The binder, a minibinder of 64 residues, was placed against 8-oxo-dGTP diphosphatase from the Terrabacteria group, an enzyme that hydrolyses oxidised nucleotides. It covered an acidic stretch of helix, the loop leading into it and neighbouring strands. Structures and outcomes alike were computed, not measured, so whether any of these designs binds in reality remains unknown.

Target sequence: MKHVEVVCAVIRNDKNEIFCCKRGPGRALEGYWEFPGGKVEANETHEETIVREIKEELNTIIEPIRYVGVSNHEYTDLNKPFSITMYAYECKLIQGELELTEHTEKIWVKVEDLKKIDFAAADLPIVGMIKKDKNYKLCWKNEYRELKWD

Starting binder sequence: MTAAEARELFRQIFLAVVALYRRGMTRAGDSYYDQYMDKRERVENGAPADGLPAFLAEIRRLLQ

Predicted starting complex, target first:
């Protein structure tokens, strides 16, 4: 079974809403919602991957600020089965308007309403790991320091 | 330079490019991001990495 390593961005706005995208035609799991991101390339850190993927997919510059967690899932019911390890990072919007280039829909969702969204299965565990309050800024400094390059 | 040293310089260059964006220097950010990606690809394909410290210093001068 093919295995992929993926990173995804949890993007939060000033209203404490999380940005979600809907997978488009021609992709596995078309019509399911996901956190935007993509495959880690051999010579990239996760942070480099996230910035590159969001720039490509949304024409936007984001900065990863803390590690959220990891989801492992096997998609065995598909025509082409695969397994996935998805690492999630909370990201701050630096520049851009989250313009769709590949996805078909976008939505801002309050954290408490994420459970109502029809996420792809690999993304669902990430929902449970998302902090409800952006006041966790003090806590993320310690976590971010462990993930930070310096 | 070792592969590990080059990887660390690319990480520092990446952080410096993000800092340009954070300061609202979007044109410089776009330009240096493209150069960073190009240099990363070239070094991955066997190009020498000995110019990376000067490149990083160039970006950092803009941040001062």
């Amino acid at each position: 079974m093919k295995h992929v390593e993926v990173v995804c961005a949890v993007i939060r706005n000033d209203k404490n809403e999380i940005f979600c995208c809907k997978r488009g035609p021609g992709r596995a799991l078309e019509g399911y919602w996901e956190f935007p991101g993509g495959k880690v390339e051999a010579n990239e850190t996760h942070e480099e991957t996230i910035v590159r993927e969001i720039k490509e997919e949304l024409n936007t510059i984001i900065e990863p600020i803390r590690y959220v967690g990891v989801s492992n899932h096997e998609y065995t019911d598909l025509n082409k089965p695969f397994s996935i390890t998805m690492y999630a990072y909370e990201c701050k919007l630096i520049q851009g308007e989250l313009e769709l280039t590949e996805h078909t829909e976008k939505i801002w969702v309050k954290v408490e309403d994420l459970k109502k969204i029809d996420f792809a299965a690999a993304d669902l565990p990430i929902v449970g790991m998302i902090k409800k309050d952006k006041n966790y800024k003090l806590c993320w400094k310690n976590e971010y320091r462990e993930l930070k390059w310096d | 330079m070792t592969a590990a040293e080059a990887r660390e310089l690319f990480r520092q260059i990446f952080l410096a490019v993000v800092a340009l964006y954070r300061r609202g220097m979007t044109r410089a950010g776009d330009s240096y991001y493209d150069q960073y990606m190009d240099k990363r690809e070239r070094v991955e394909n066997g190009a020498p990495a000995d110019g990376l410290p000067a490149f990083l210093a160039e970006i950092r001068r803009l941040l001062q």

On the target, the loop spanned Glu41 to Thr45, the helix contributed Glu47, Glu48, Val51, Arg52 and Lys55, and the strands offered Ile61 to Pro64, Ile94 and Gln95. The binder met this surface with two helices. In the first, Arg7 reached Asn43 and Glu48, while Phe14, Val18 and Tyr21 lay against the target's helix and strands. In the second, Tyr33, Tyr36, Arg40 and Glu44 ran from Lys55 back to the loop. This design was the first reference.

The first mutant carried p.Asp34Ala, in the binder's second helix, where Asp34 had no lasting contact with the target. The predicted grip of the p.Asp34Ala variant on the target loosened, and the reference was kept. No reliable arrangement was obtained for Ala34, and the contacts do not explain the loss.

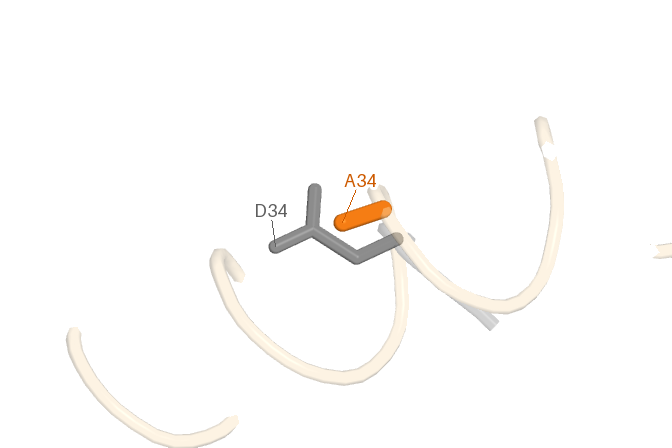
Binder mutation p.Asp34Ala, with the old side chain in gray and the new one in orange; no target residue lies close enough to be drawn in blue. Here and below, any dashes link polar atoms that lie close in one sampled model; the discussion ignores those that don't recur across predictions.

The next mutant combined p.Asp30Ser/p.Tyr33His/p.Arg40Leu, all in the second helix. Asp30 had only grazed target Lys55, Tyr33 had packed against that lysine, and Arg40 had formed salt bridges with target Glu44 and Glu48, despite lying near the like-charged Arg52. Relative to the reference, predicted binding deteriorated greatly, and the mutant was dropped. The new contacts could not be resolved. Loss of the arginine's charge may have contributed, but the three changes cannot be separated here.

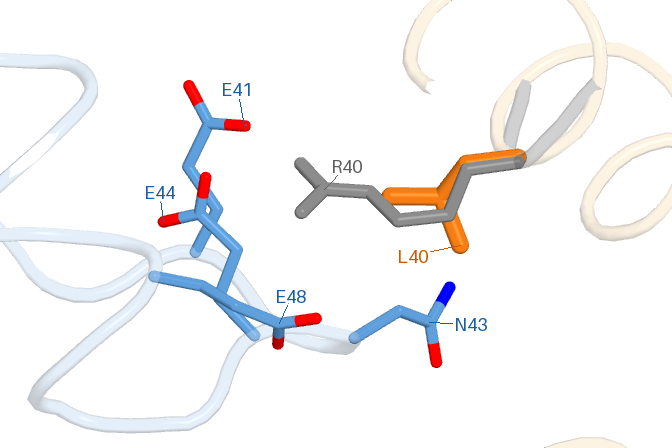
Binder mutation p.Arg40Leu, laid onto the earlier pose beside target Glu41, Asn43, Glu44 and Glu48.

In p.Glu8Asn/p.Phe14Met/p.Arg40Gly, the first two mutations lay in helix 1 and the third in helix 2. Glu8 had no lasting partner, Phe14 covered target Glu47, Glu48 and Val51, and Arg40 held its two glutamates. After these mutations, the binder was predicted to bind far more loosely, so the reference stood. No dependable pose showed where Asn8, Met14 or Gly40 settled. Glycine cannot supply arginine's charge, which is one possible reason among the three changes.

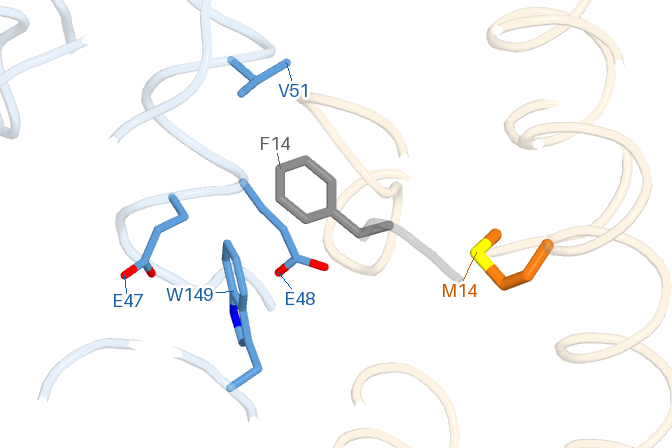
Binder mutation p.Phe14Met, laid onto the earlier pose beside target Glu47, Glu48, Val51 and Trp149.

The mutation p.Arg22His fell near the end of helix 1, where Arg22 had paired with target Glu63 in a salt bridge. The interface after p.Arg22His was predicted to be much less stable, and the reference was retained. The position of His22 was uncertain. Histidine is usually largely uncharged at neutral pH, so a weaker attraction to Glu63 is a plausible cause.

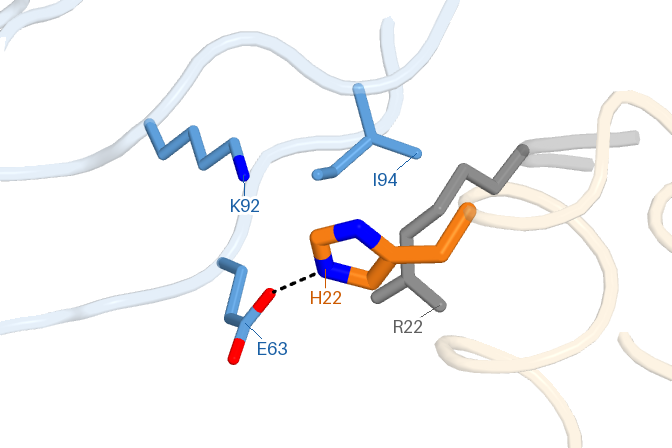
Binder mutation p.Arg22His near target Glu63, Lys92 and Ile94.

The mutant p.Arg11Ala/p.Leu15Glu/p.Tyr36His altered both helices. Arg11 had made only slight contact with target Glu48, Leu15 had rested on target Trp149, and Tyr36 had both packed on Glu48 and hydrogen-bonded to it. Judged against the reference, the triple mutant conferred severely diminished predicted binding and was not carried forward. Its contacts remained undefined. Placing an acidic Glu15 near an acidic surface may have been unfavourable, though the share of each mutation is unknown.

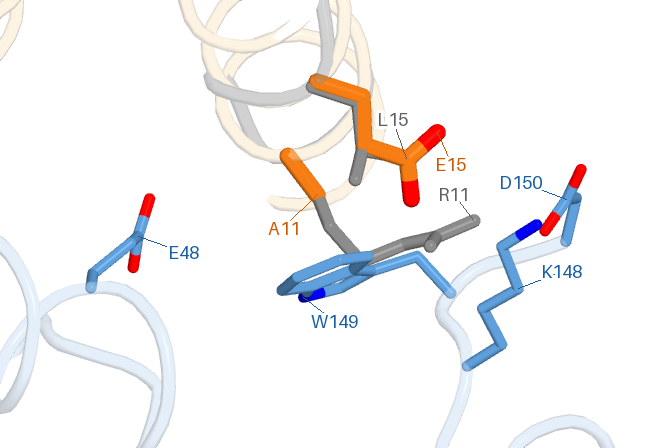
Binder mutations p.Arg11Ala and p.Leu15Glu, laid onto the earlier pose beside target Glu48, Lys148, Trp149 and Asp150.

The mutation p.Arg40Leu was then examined alone. As before, Arg40 bridged target Glu44 and Glu48 from the second helix. Predicted binding, given p.Arg40Leu, dropped sharply, leaving the reference in place. No trustworthy contacts were seen for Leu40. Because the mutation stood by itself, the loss could be assigned to this position, and probably reflected the exchange of a positive charge for a greasy side chain facing two acids.

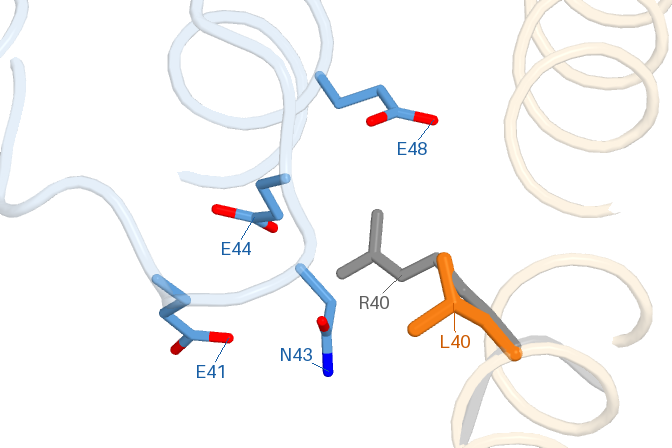
The single binder mutation p.Arg40Leu, laid onto the earlier pose beside target Glu41, Asn43, Glu44 and Glu48.

With p.Tyr33Asp, the aromatic ring lying against target Lys55 was replaced by a short acidic side chain. The predicted grip of the p.Tyr33Asp variant loosened, and the reference was unchanged. Asp33 had no well-defined placement. Opposite charge alone evidently did not compensate in the prediction, perhaps because the broad packing surface of tyrosine was lost.

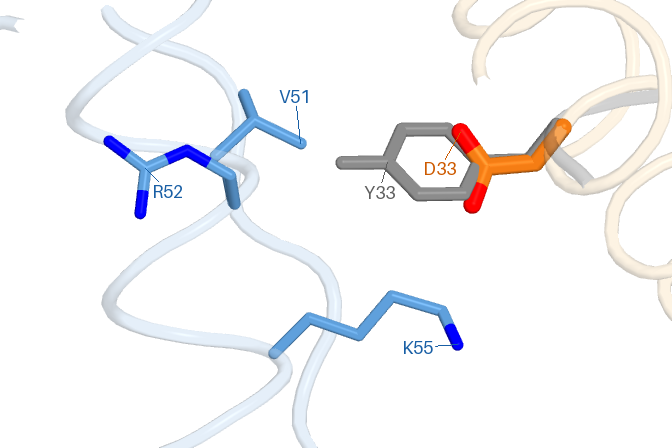
Binder mutation p.Tyr33Asp, laid onto the earlier pose beside target Val51, Arg52 and Lys55.

The mutation p.Arg11Val returned to helix 1, at the arginine that had only brushed target Glu48. Relative to the reference, predicted binding improved greatly, and p.Arg11Val became the new reference. Val11 itself made only light contact with target Thr45 and Glu48, while binder Arg7 additionally packed on Asn43. These modest changes do not account for so large a gain.

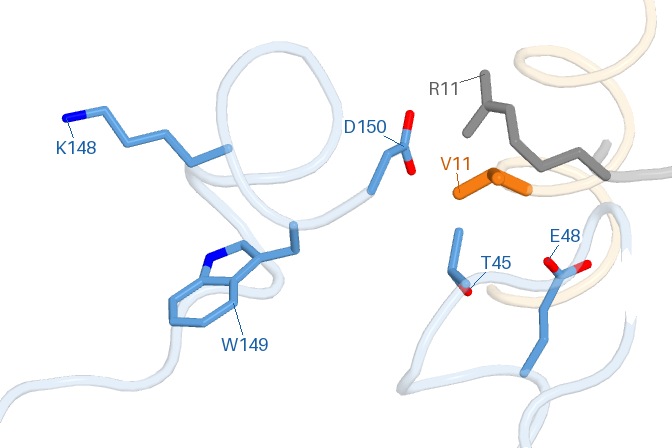
Binder mutation p.Arg11Val near target Thr45, Glu48, Lys148, Trp149 and Asp150.

On this background, p.Phe14Val shortened the side chain that covered target Glu47, Glu48 and Val51. After p.Phe14Val, the binder was predicted to bind far more tightly, and the mutation was carried forward. The binder shifted on the target: Val14 kept Glu48 and Val51, and Phe10 and Val11 gained packing on Glu48 and Thr45 respectively. Arg7 moved to Thr45, giving up its contacts with Asn43 and Glu48. The smaller residue may have allowed a closer fit.

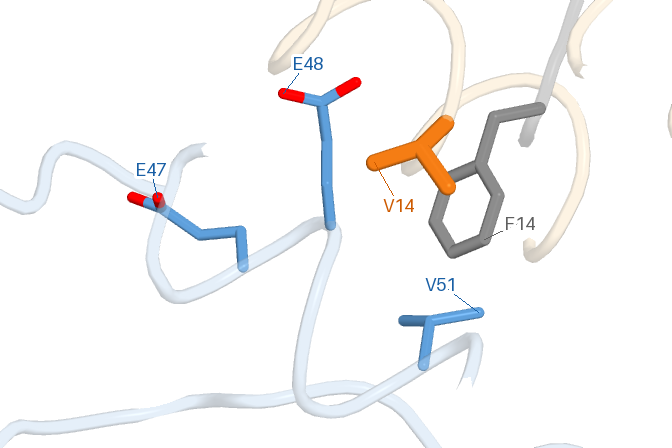
Binder mutation p.Phe14Val near target Glu47, Glu48 and Val51.

The mutation p.Glu41Lys reversed a charge in the second helix of the binder, where Glu41 had no lasting contact with the target. The interface after p.Glu41Lys was predicted to be about as stable as before, and the reference was kept. Lys41 likewise found no steady partner, which fits a position outside the main contact area.

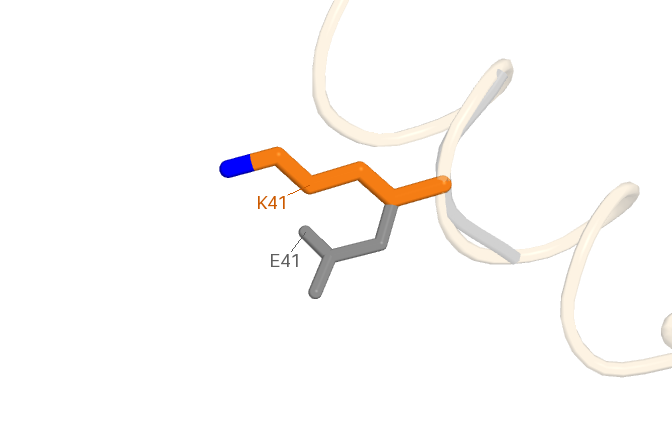
Binder mutation p.Glu41Lys, with no target residue close enough to be drawn.

In p.Arg22Val, the arginine was again replaced. In the current reference it paired with target Glu63 and also packed on Ile94. Judged against the reference, p.Arg22Val conferred diminished predicted binding and was set aside. Val22 still packed on Ile94, and Arg40 gained a hydrogen bond to the backbone of Asn43, but Phe10 lost Glu48 and Val18 lost Ile61. As with histidine, loss of the charge pairing with Glu63 is the likely reason.

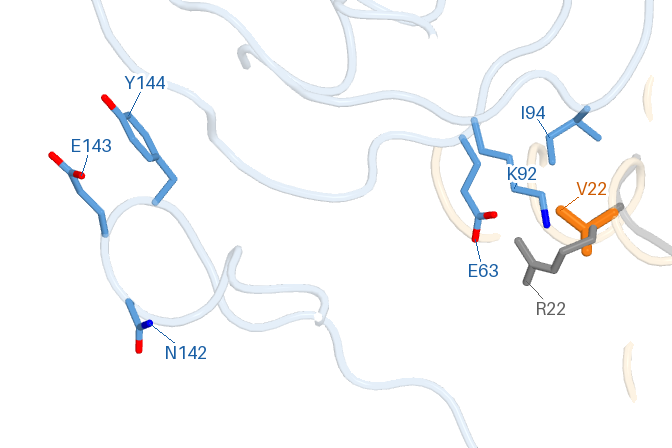
Binder mutation p.Arg22Val near target Glu63, Lys92, Ile94, Asn142, Glu143 and Tyr144.

The mutation p.Arg40Ser removed the arginine that, in this reference, formed a salt bridge with target Glu48. Predicted binding, given p.Arg40Ser, dropped sharply, so the reference remained. Ser40 made only marginal contact with Glu48. Packing by Arg7 on Thr45, and by Phe10 and Val14 on Glu48, also disappeared. A short, neutral side chain probably could not replace the charged anchor.

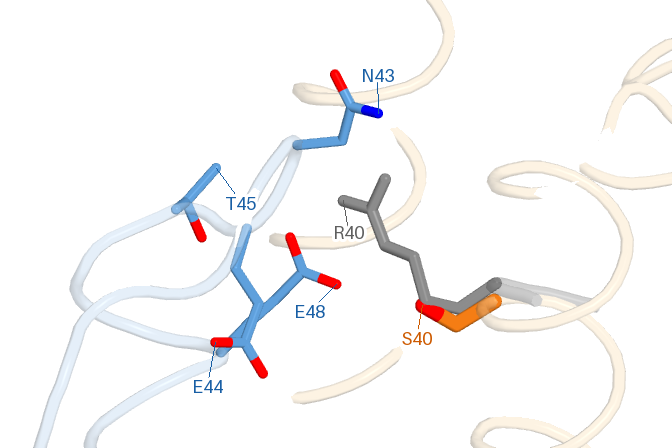
Binder mutation p.Arg40Ser near target Asn43, Glu44, Thr45 and Glu48.

The mutation p.Glu44Met lay further along helix 2, where the binder's Glu44 packed on target Asn43 and hydrogen-bonded to it. The predicted grip of the p.Glu44Met variant neither tightened nor loosened appreciably, and the reference stood. Met44 kept the packing but not the hydrogen bond. Elsewhere, binder Glu8 formed a salt bridge with target Arg145, and Arg40 packed on target Glu44; these gains may have offset the loss.

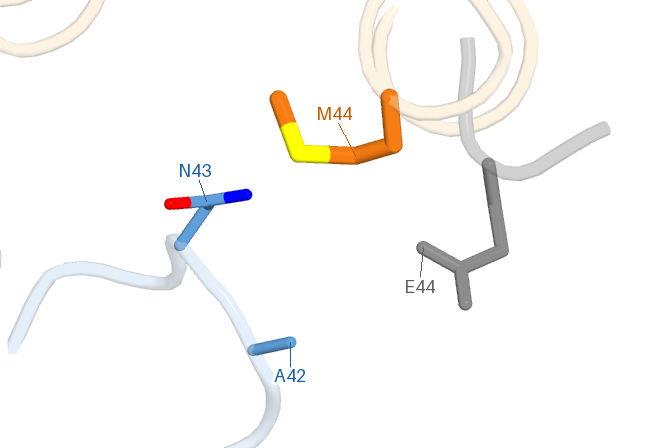
Binder mutation p.Glu44Met near target Ala42 and Asn43.

The mutation p.Arg40Asp placed an acid where Arg40 had bridged target Glu48. Relative to the reference, predicted binding deteriorated greatly, and the mutant was discarded. No firm pose could be described for Asp40. Like charges repel, so an aspartate facing Glu48 would be expected to be unfavourable.

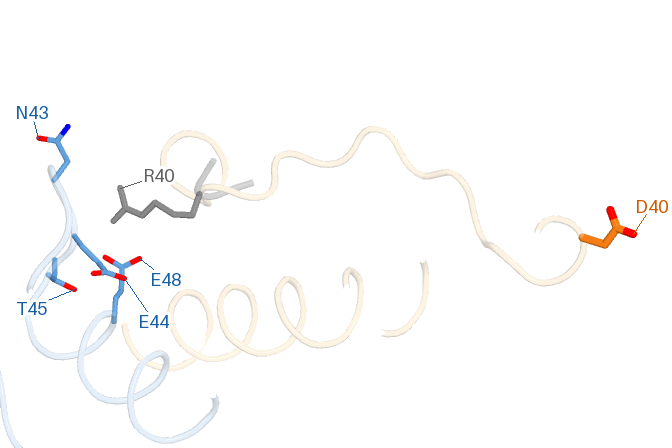
Binder mutation p.Arg40Asp, laid onto the earlier pose beside target Asn43, Glu44, Thr45 and Glu48.

The mutation p.Val18Ile enlarged a side chain in the middle of the first helix, which packed on target Val51, Ile61, Glu63 and Ile94. After p.Val18Ile, the binder was predicted to bind far more loosely, and Val18 was retained. Ile18 kept only Glu63 and Ile94. Arg40 gained packing on target Glu44, while Arg7, Phe10 and Val11 lost packing on Thr45, Glu48 and Glu47. The slightly larger side chain may have been too bulky for this site.

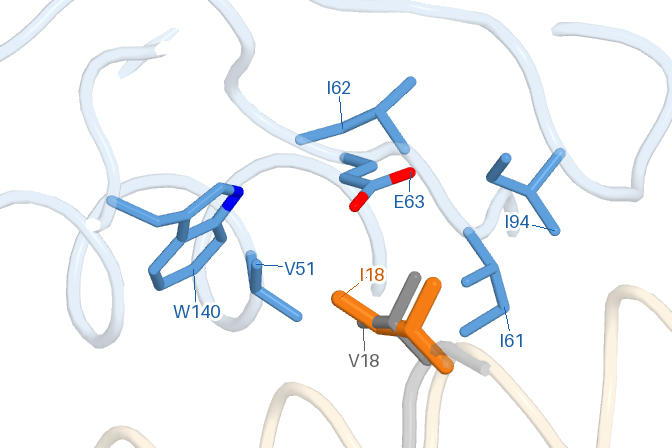
Binder mutation p.Val18Ile near target Val51, Ile61, Ile62, Glu63, Ile94 and Trp140.

The mutant p.Val11Arg/p.Asp34Ala/p.Met37Arg restored the starting arginine at position 11 and changed two sites in helix 2. Val11 had packed on target Thr45 and Glu47, Asp34 had no lasting contact, and Met37 had barely met Arg52. The interface was predicted to be more stable, and all three mutations entered the new reference. Arg11 kept the packing and added a salt bridge with Glu47; Arg37 paired with target Glu44, although it also lay against the like-charged Arg52. Ala34 remained without contact. Arg7 regained its hydrogen bond to the backbone of Asn43. The new charge pairs plausibly helped, but no single mutation can be credited.

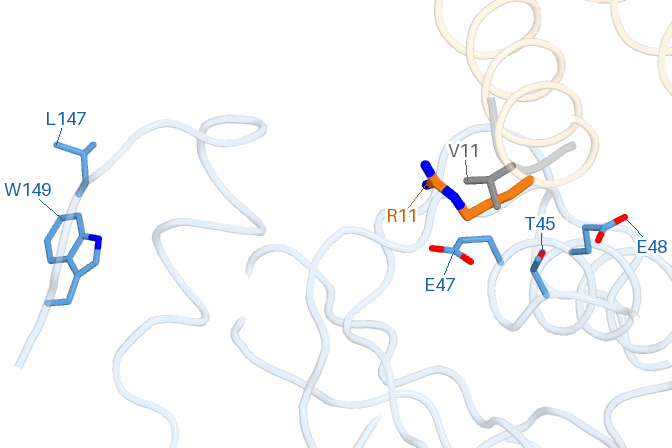
Binder mutation p.Val11Arg near target Thr45, Glu47, Glu48, Leu147 and Trp149.

The mutation p.Glu44Lys reversed the charge at the residue that packed on and hydrogen-bonded to target Asn43. Judged against the reference, p.Glu44Lys conferred no appreciable change in predicted binding and was not adopted. Lys44 made no lasting contact, suggesting that the interaction with Asn43 was dispensable.

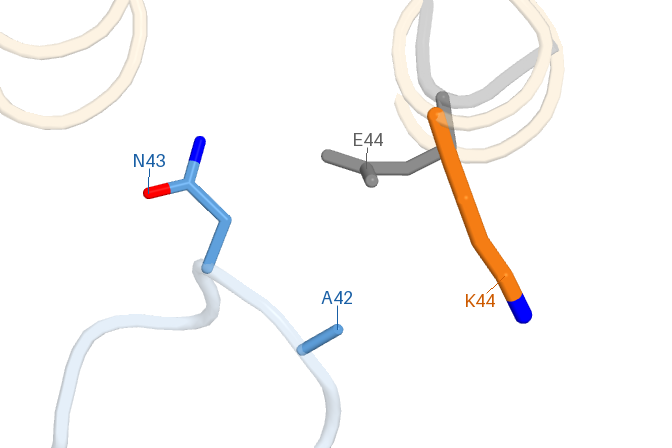
Binder mutation p.Glu44Lys near target Ala42 and Asn43.

The mutant p.Phe10His/p.Leu15Ile/p.Tyr36Ser changed two residues in helix 1 and one in helix 2. Phe10 touched target Glu48 lightly, Leu15 packed on Glu47 and Pro64, and Tyr36 packed on and hydrogen-bonded to Glu48. Predicted binding, given these mutations, dropped sharply, and the reference was kept. No contacts could be assigned with confidence. Losing the aromatic ring of Tyr36 may have mattered, but the mutations were not separated.

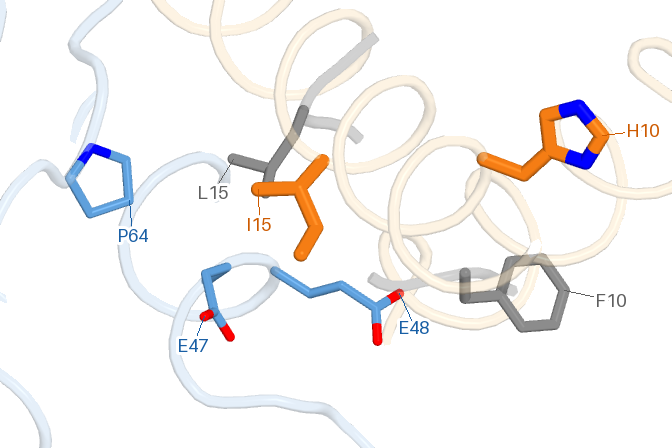
Binder mutations p.Leu15Ile and p.Phe10His, laid onto the earlier pose beside target Glu47, Glu48 and Pro64.

The best design was therefore the one carrying p.Phe14Val/p.Asp34Ala/p.Met37Arg relative to the start, with arginine again at position 11. Its predicted binding was far better than that of the starting design.

Best binder sequence: MTAAEARELFRQIVLAVVALYRRGMTRAGDSYYAQYRDKRERVENGAPADGLPAFLAEIRRLLQ

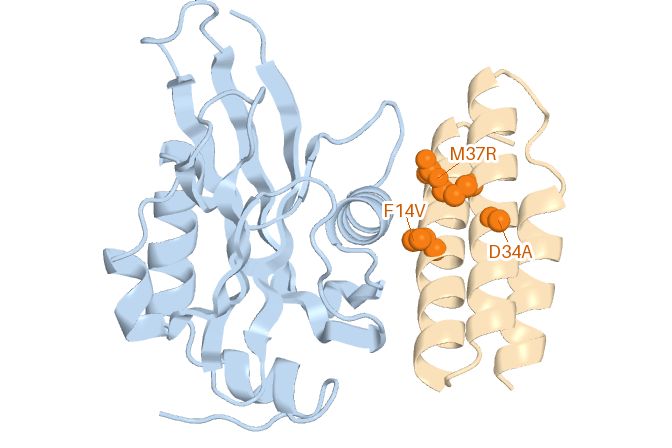
The whole complex, with the target in pale blue, the binder in pale orange and the side chains that differ from the start as orange spheres.

Taken together, the predictions favoured a binder that answers the acidic helix and loop of this target with well-placed positive charge. Position 40 was the clearest case: leucine, serine and aspartate each failed there as single mutations, so arginine facing Glu48 should be kept. Arginine was also favoured at position 22, opposite Glu63, over both histidine and valine. Arginines at 11 and 37 can pair with Glu47 and Glu44, but their benefit was seen only in combination, and valine at 11 had itself been favourable in the earlier background.

The packing positions called for restraint in size. Valine was preferred to phenylalanine at 14 and to isoleucine at 18. Tyrosine at 33 suited Lys55 better than aspartate did, and tyrosine at 36, beside Glu48, is best preserved, although it was replaced only alongside other residues. The same doubt applies to Leu15. Positions 41 and 44 tolerated change and offer freedom for other requirements. The effect of alanine at 34 depended on its context or companions: it was unfavourable alone in the starting design, yet part of a favourable combination later. Above all, the predictions advise against removing the arginines that face Glu48 and Glu63, and against enlarging Val18.